User: The nidogen G2 beta-barrel domain-containing protein from Micromonosporaceae presents a surface where oily side chains lie among polar and charged ones. How can a 69-residue minibinder cover the first kind without depriving the second of hydrogen bonds?

The target sequence is: MHVNAVSPIEWAIEMLYQSKTADDVQSALRCSARAAVQAQGVTIVQLEDGQCHYLYEDAMSPLWAGQRFPATTCVSGWAMLHDQTVAIPDIRTDERIPQAAYRPTFVRSLLMVPIRVQGSPVGAIGAYWAEPHQATAAEVDVLERLATAAGQALTGISVDRPGLGSGLADGAMAG

The starting binder is: MTLLELFKLFEKIREAFKKVMRKLYEEFMEYGDDGSDEAKKIFNKAYDLFQKFLNEILEEFYEIYKENQ

The predicted pose of the binder on its target:
């Protein structure tokens, strides 16, 4: 019986507090985000020069890992540029969804949360479901707390290495 | 081994499993007719079960880590 198991958010936040590099932060998110919200897929996205760079995905079938899209054309970009969480209970009814990019995927609903460093969005965490799904207040809270902890970890890394970007990608943090 | 090192090891295992499952899925879709919806369900289920298995192990190690702090 596992009713007393530590929730994924608790160990995820602990891992983020121990992070010393952007790779550590990215690894902590990769290990925890899908479990924290019970989603069929997650992405980690970085905002780079007006582009959404999909750094990572954890999903059974392909999404967009490795690809870059103009921030004005993707939901992660909308969330970061408007600095707010986006919950879309059915992608077929939301005008912000680039339908051609979503059509070959399993995705029917999503939750997108910005990662902020010193108040500025630098990335986002996306959670995706294969069915229409209204993200609950608890799901939003969990993913926002994860994103907040990630942003705090990145802020600490930036302070320790001034002049390096506050990005999630290893290349941005390499000395 | 630190907690973060343990989780990075599990990440490597998770990524290796993902690569195998995606390659099997792609090869099956190339050979099969369009009866693939059941194959997709099976592959998604296997992926989900493996992820739950790894997460349960991680939770047990995290509890041990907390007890030794």
């Amino acid at each position: 019986m596992h009713v007393n198991a530590v929730s994924p958010i608790e160990w995820a936040i602990e891992m983020l507090y121990q992070s010393k590099t952007a790779d550590d932060v990215q690894s902590a998110l990769r290990c925890s985000a899908r479990a924290a919200v019970q989603a069929q897929g997650v992405t980690i996205v970085q905002l780079e020069d007006g582009q959404c760079h999909y750094l990572y995905e954890d999903a059974m079938s392909p999404l967009w890992a490795g690809q870059r899209f103009p921030a004005t054309t993707c939901v992660s970009g909308w969330a970061m540029l408007h600095d707010q969480t986006v919950a879309i209970p059915d992608i077929r009814t939301d005008e912000r969804i680039p339908q051609a990019a979503y059509r070959p995927t399993f995705v029917r609903s999503l939750l997108m949360v910005p990662i902020r460093v010193q108040g500025s969005p630098v990335g986002a965490i996306g959670a995706y479901w294969a069915e229409p799904h209204q993200a609950t207040a608890a799901e939003v809270d969990v993913l926002e707390r994860l994103a907040t902890a990630a942003g705090q970890a990145l802020t600490g890394i930036s302070v320790d290495r001034p002049g390096l970007g506050s990005g999630l990608a290893d290349g941005a943090m390499a000395g | 081994m630190t907690l973060l090192e343990l989780f990075k090891l599990f990440e490597k295992i998770r990524e290796a499993f993902k690569k195998v499952m995606r390659k099997l899925y792609e090869e099956f879709m190339e050979y099969g007719d369009d009866g693939s919806d059941e194959a997709k369900k099976i592959f998604n289920k296997a992926y989900d079960l493996f992820q739950k298995f790894l997460n349960e192990i991680l939770e047990e190690f995290y509890e041990i880590y907390k007890e030794n702090q």

Reply: That depends on matching size and polarity at each position. Every structure and effect here is computed by modelling the interface, and none is measured. Each mutant is compared with the parent sequence, the best design up to that point. Residues are the binder's unless called the target's.

User: Say whether Tyr25 to Asp raises binding.

Reply: It doesn't; it lowers predicted binding. This swaps an aromatic ring in the first helix for a short acid. Neither version settles into a reliable position on the target, so no contact explains the drop. The starting sequence remains the parent.

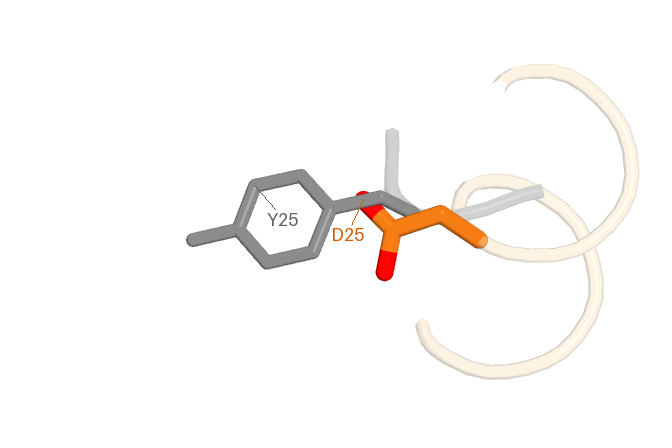
Tyr25 to Asp, with the old side chain gray and the new one orange; target residues, blue in close-ups, are too distant to appear. Dashes in these pictures mark polar contacts in a single prediction; the description keeps to bonds found in a majority of the models.

User: If Phe7 to Asn, Arg22 to Tyr and Asn55 to Glu were made, would you call the result a stronger or weaker binder?

Reply: Stronger, by prediction, and a defined complex now emerges. In the first helix, Asn7 hydrogen bonds to the target's Ser27 and rests against its Met15 and Cys31. Tyr22 hydrogen bonds to the target's Glu57 and lies along its Met60, Ser61 and Pro62 loop. Glu55, in the second helix, meets the target's Ala35. The credit cannot be divided, and all three are carried forward.

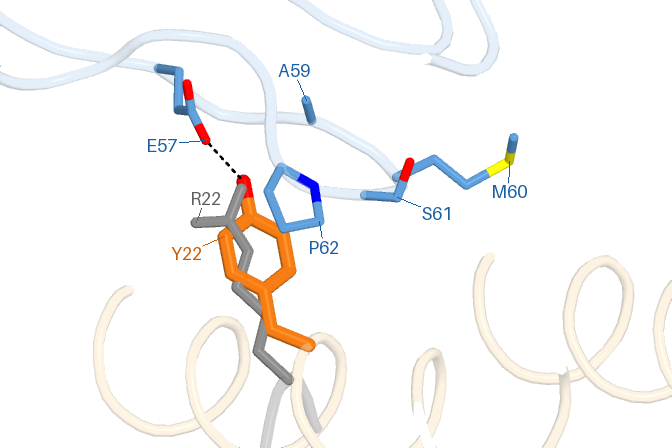
Arg22 to Tyr, with the target's Glu57, Met60, Ser61 and Pro62.

User: After Gln51 to Asn and Leu58 to Arg, does binding go down?

Reply: No, it is predicted to go up. Both sit in the second helix. The shorter Asn51 keeps a hydrogen bond to the target's Arg34. Leu58 touches just the target's Cys31, whereas Arg58 lies against the target's Val6, Pro8 and Trp11 and hydrogen bonds to its Ser32 and Cys31 backbone. A long stem with a polar tip plausibly suits this mixed patch, though Asn51 may contribute. Both enter the parent sequence.

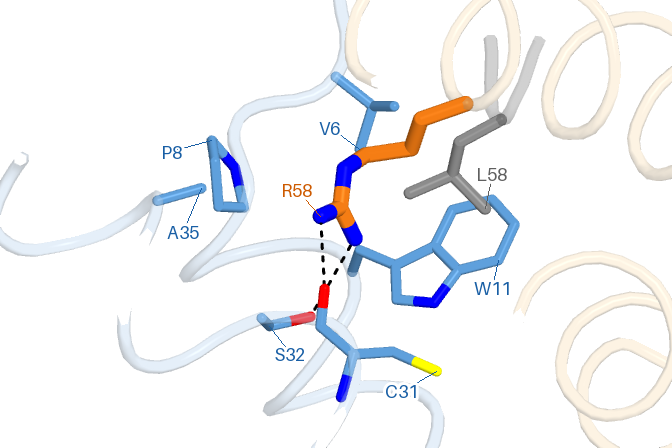
Leu58 to Arg, with the target's Val6, Pro8, Trp11, Cys31 and Ser32.

User: Tighter or looser binding after Tyr22 to Phe and Tyr65 to Phe?

Reply: Much looser in the model, with no dependable binding arrangement left. Each substitution removes a hydroxyl. Tyr22 hydrogen bonds to the target's Glu57 in the parent, while Tyr65 has no lasting contact, so position 22 is the likelier cause. Neither is kept.

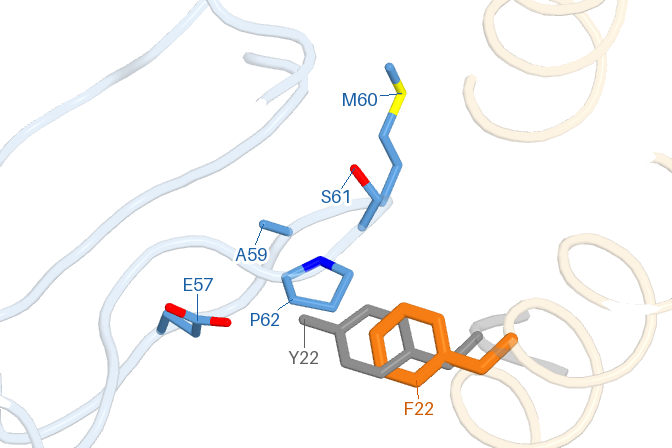
Tyr22 to Phe, beside the target's Glu57, Ser61 and Pro62.

User: Describe how the mutant with Arg58 to Val and Glu63 to Trp binds compared with the parent sequence.

Reply: It is predicted to bind more weakly. Val58 still touches the target's Trp11, but loses arginine's hydrogen bonds and its reach to the target's Val6 and Pro8. Trp63, in the second helix, trades contact with the target's Val3 for its His2. Arg14 also loses a salt bridge to the target's Asp58. Shortening position 58 is a plausible cause, and the parent stands.

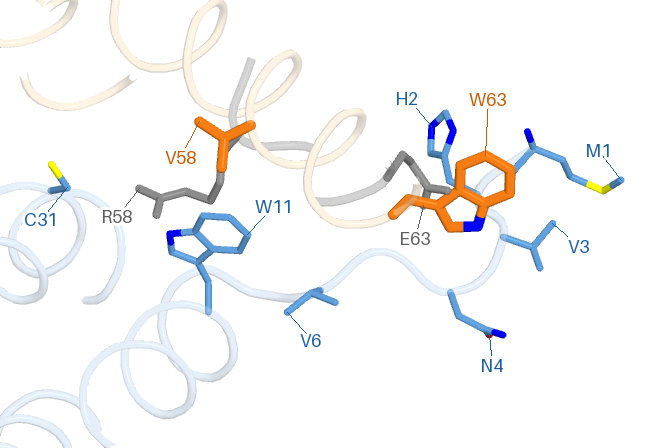
Arg58 to Val and Glu63 to Trp, with the target's His2, Val3, Val6, Trp11 and Cys31.

User: I wonder how Tyr22 to Leu and Tyr25 to Lys affect recognition of the target.

Reply: Predicted recognition suffers badly. Leu22 holds no consistent contact, giving up the target's Glu57, Ser61 and Pro62. Lys25 only grazes the target's Ser61, where tyrosine rests. Farther away, Lys8 loses salt bridges to the target's Asp23 and Asp24. Flat rings may cover the loop better than these replacements, which are both dropped.

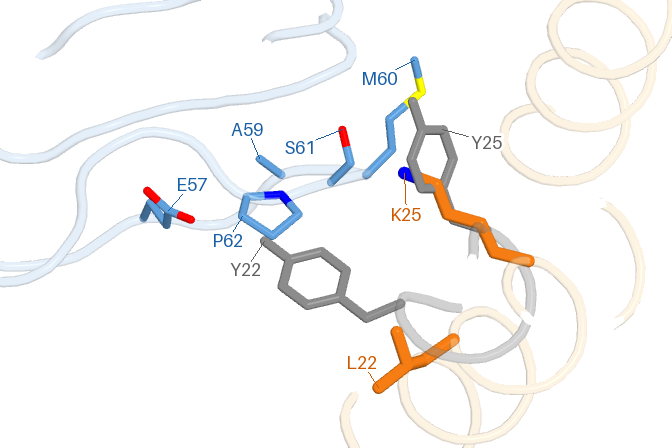
Tyr22 to Leu and Tyr25 to Lys, with the target's Glu57, Ser61 and Pro62.

User: Say whether Asn7 to Trp with Arg14 to Glu raises binding.

Reply: It doesn't; predicted binding falls sharply, and the binder has no clear placement. Asn7 hydrogen bonds to the target's Trp11 and Ser27, in a space tryptophan may overfill. Arg14, also in the first helix, pairs with the target's Asp58. Glutamate would repel that acid, even if it relieves the like-charge encounter with the target's Arg34. Either change could be responsible, and neither stays.

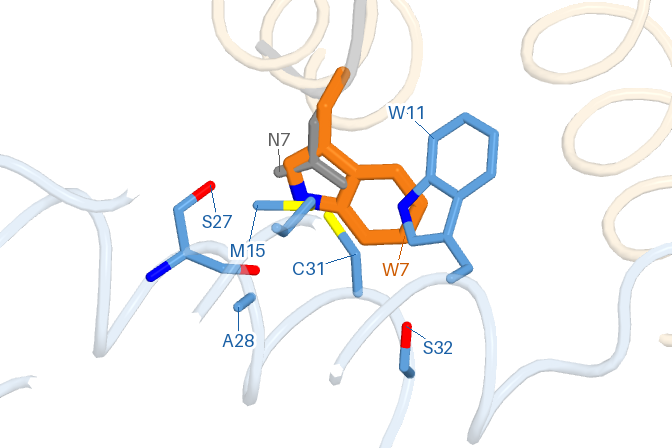
Asn7 to Trp, overlaid on the parent's pose, with the target's Trp11, Met15, Ser27 and Cys31.

User: Would Glu11 to Gln and Tyr62 to Ala make a stronger or weaker binder?

Reply: Weaker, the model suggests. Glu11, in the first helix, forms a salt bridge with the target's Arg30 and a hydrogen bond with its Ser27; neutral Gln11 merely brushes them. Ala62, in the second helix, retains the target's Trp11 but loses its Val6. Lost charge and lost bulk may both matter, and the parent is unchanged.

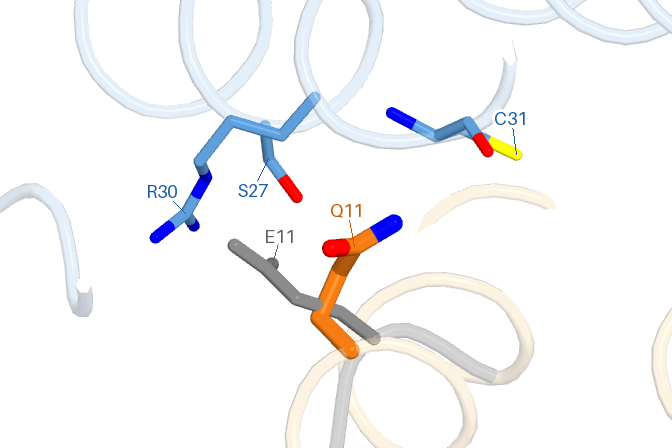
Glu11 to Gln, with the target's Ser27, Arg30 and Cys31.

User: Does binding go down after Glu15 to Leu, Glu55 to Arg and Tyr65 to Phe?

Reply: Yes, steeply in the prediction, which finds no settled complex. Leucine cannot make Glu15's hydrogen bond to the target's Tyr56. Glu55 only skims the target's Pro8 and Ala35, and Tyr65 has no persistent partner. That points tentatively to position 15, although Phe65 has now featured in two mutants that lose their placement. None is retained.

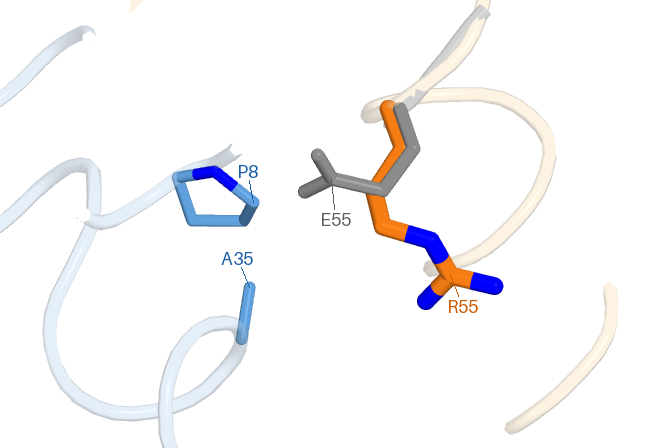
Glu55 to Arg, overlaid on the parent's pose, near the target's Pro8 and Ala35.

User: Tighter or looser after Leu3 to Trp?

Reply: Far looser, as modelled. At the start of the first helix, both side chains touch the target's Trp11, Glu14 and Met15. With tryptophan, however, Asn7 loses its hydrogen bonds to the target's Trp11 and Ser27, and Phe10 leaves the target's Cys31. The larger ring probably displaces its neighbours along the helix. Leu3 stays.

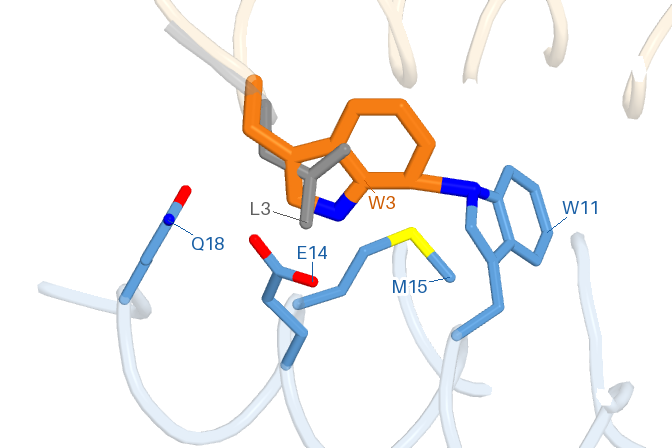
Leu3 to Trp, with the target's Trp11, Glu14, Met15 and Gln18.

User: How does the Tyr22 to Asn mutant compare with the parent sequence?

Reply: It is expected to bind more weakly. Asn22 keeps none of tyrosine's steady contacts, and Lys18 loses its hydrogen bond to the backbone of the target's Glu57. Together with the Phe and Leu mutants, this suggests the position needs both a ring to cover the loop and a hydroxyl that reaches the acid. Tyr22 remains.

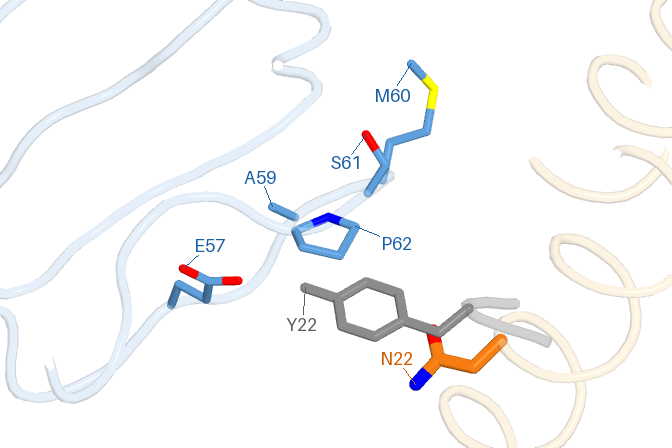
Tyr22 to Asn, with the target's Glu57, Ser61 and Pro62.

User: What does Phe10 to Ile do to recognition?

Reply: Recognition is predicted to suffer. In the first helix, Phe10 rests on the target's Cys31, while Ile10 touches the target's Trp11 instead. Glu11 also loses contact with that cysteine. Both side chains are oily, so the difference probably lies in shape and reach. The parent keeps Phe10.

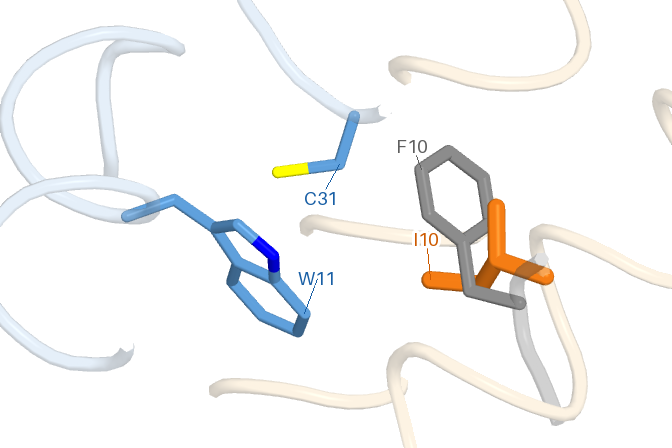
Phe10 to Ile, with the target's Trp11 and Cys31.

User: Say whether Glu59 to Gln raises binding.

Reply: It does, in the prediction. This second-helix residue keeps its contact with the target's Ala5 and gains a hydrogen bond to the backbone of the target's Val6. An amide can donate to a backbone carbonyl where a charged carboxylate cannot, which may explain the gain. Gln59 joins the parent sequence.

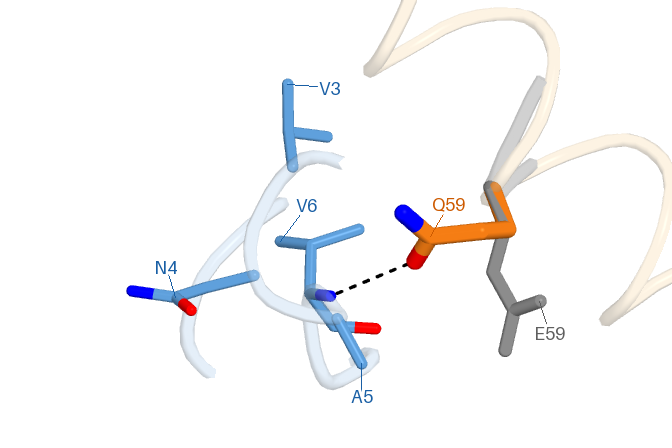
Glu59 to Gln, beside the target's Ala5 and Val6.

User: Would Tyr25 to Phe with Arg58 to Val give a stronger or weaker binder?

Reply: A much weaker one by prediction, with no trustworthy placement. Tyr25 lies against the target's Ser61 and Pro62, and phenylalanine removes its hydroxyl. Valine cannot supply Arg58's hydrogen bonds to the target's Cys31 and Ser32. The earlier Val58 mutant still docks, so position 25 may add to the damage, though the other residues differ too. Both are discarded.

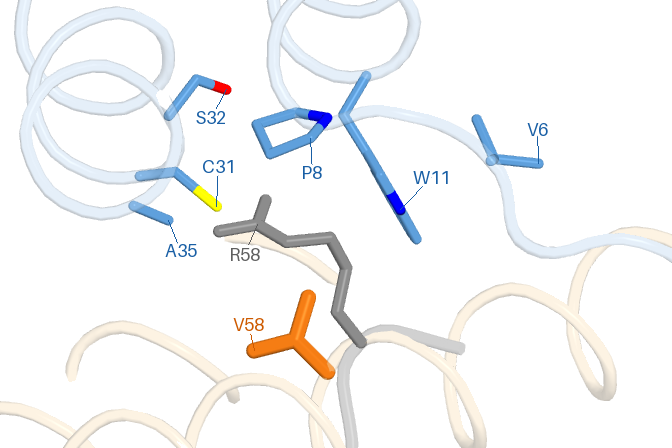
Arg58 to Val, with the target's Val6, Pro8, Trp11, Cys31 and Ser32.

User: After Leu4 to Ile and Phe61 to Leu, does binding go down?

Reply: No, modelled binding goes up. Ile4 touches the same target residues as leucine: Met15, Gln18 and Asp24. Leu61, in the second helix, still meets the target's Trp11. Elsewhere, Leu3 reaches the target's Gln18, Tyr62 hydrogen bonds to the target's Glu14, and Tyr47 to the backbone of the target's Gln40. The direct contacts don't explain the gain, but the helices may seat better. Both are carried forward.

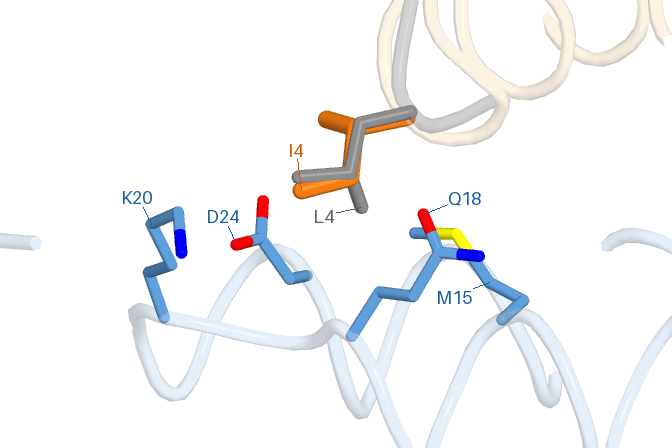
Leu4 to Ile, with the target's Met15, Gln18 and Asp24.

User: Tighter or looser after Glu11 to Tyr and Arg58 to Phe?

Reply: Much looser, with no well-defined complex predicted. Tyrosine cannot replace Glu11's salt bridge to the target's Arg30, and phenylalanine cannot hydrogen bond to the target's Cys31 backbone or Ser32. Added aromatic surface seems poor compensation, though the two effects cannot be separated. The parent stands.

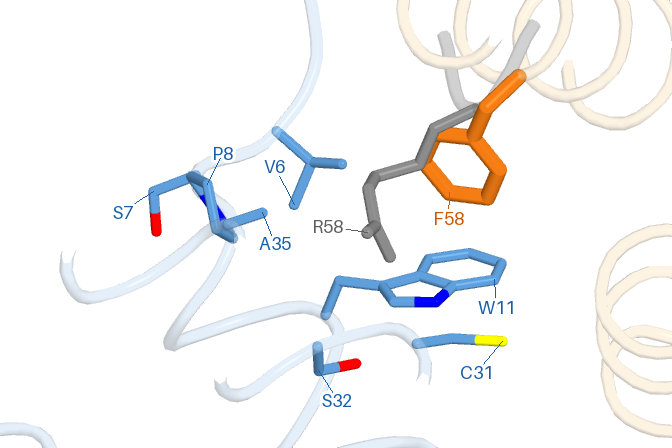
Arg58 to Phe, with the target's Val6, Pro8, Trp11, Cys31 and Ser32.

User: Describe how the Asn7 to Leu mutant binds relative to the parent sequence.

Reply: It binds far more weakly in the model. Leu7 fits against the target's Met15, Ser27, Ala28 and Cys31, but cannot make asparagine's hydrogen bonds to the target's Trp11 and Ser27. Ile4 also loses the target's Met15. Since the side chains are similar in size, polarity appears to be what counts here. Asn7 is kept.

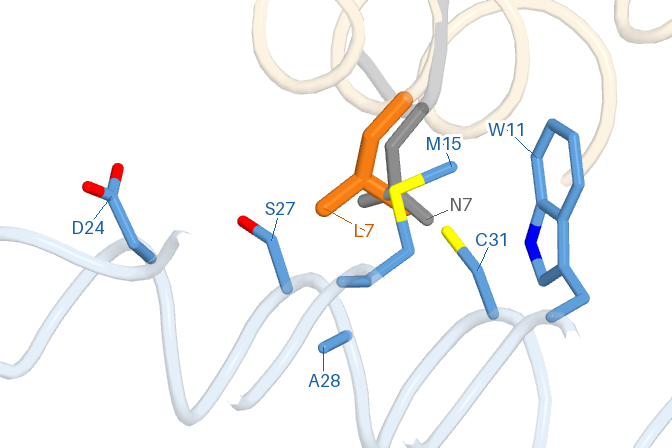
Asn7 to Leu, with the target's Trp11, Met15, Ser27, Ala28 and Cys31.

User: I wonder what Phe10 to Asp means for recognition.

Reply: Predicted recognition suffers greatly. Asp10 hardly reaches the target's Cys31. Leu3 loses the target's Trp11, and Arg14 its salt bridge to the target's Asp58. With the isoleucine result, this suggests that oily character helps here and a ring fits best. Phe10 stays.

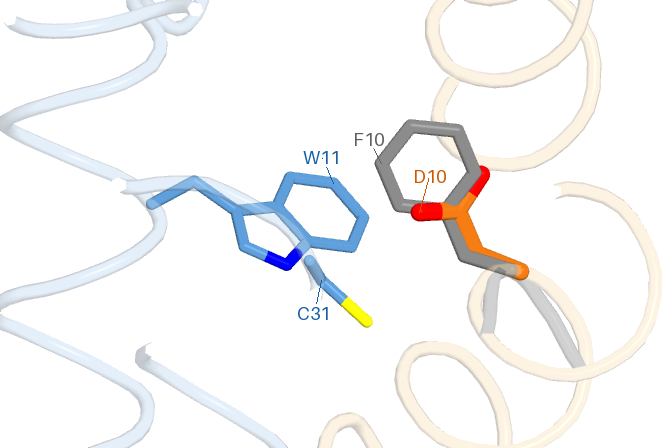
Phe10 to Asp, with the target's Trp11 and Cys31.

User: Which design comes out best, and what does this target want?

Reply: The best carries Ile4, Asn7, Tyr22, Asn51, Glu55, Arg58, Gln59 and Leu61. It has a well-defined modelled interface and is predicted to bind far better than the start.

Its sequence is: MTLIELNKLFEKIREAFKKVMYKLYEEFMEYGDDGSDEAKKIFNKAYDLFNKFLEEIRQELYEIYKENQ

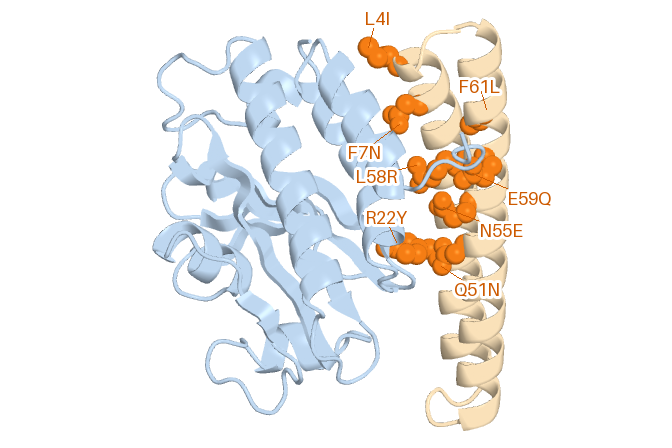
The final complex, with the target pale blue, the binder pale orange and side chains that differ from the start as orange spheres.

Around the target's Trp11, Met15, Ser27 and Cys31, the predictions favor a modest oily side chain at binder position 3, a small hydrogen-bonding amide at 7 and an aromatic ring at 10. They also favor tyrosine at 22, spanning the target's Glu57 and adjoining loop, and a neutral amide at 59, facing the backbone of the target's Val6. Single substitutions support each of these.

Combined substitutions point less certainly to arginine at 58, aliphatic residues at 4 and 61, and tyrosines at 25 and 62. They also suggest keeping Glu11, Arg14 and Glu15 opposite the target's Arg30, Asp58 and Tyr56, respectively. The predictions argue against extra bulk at 3, a short acid at 10, and trading well-placed hydrogen bonds or salt bridges for oily surface.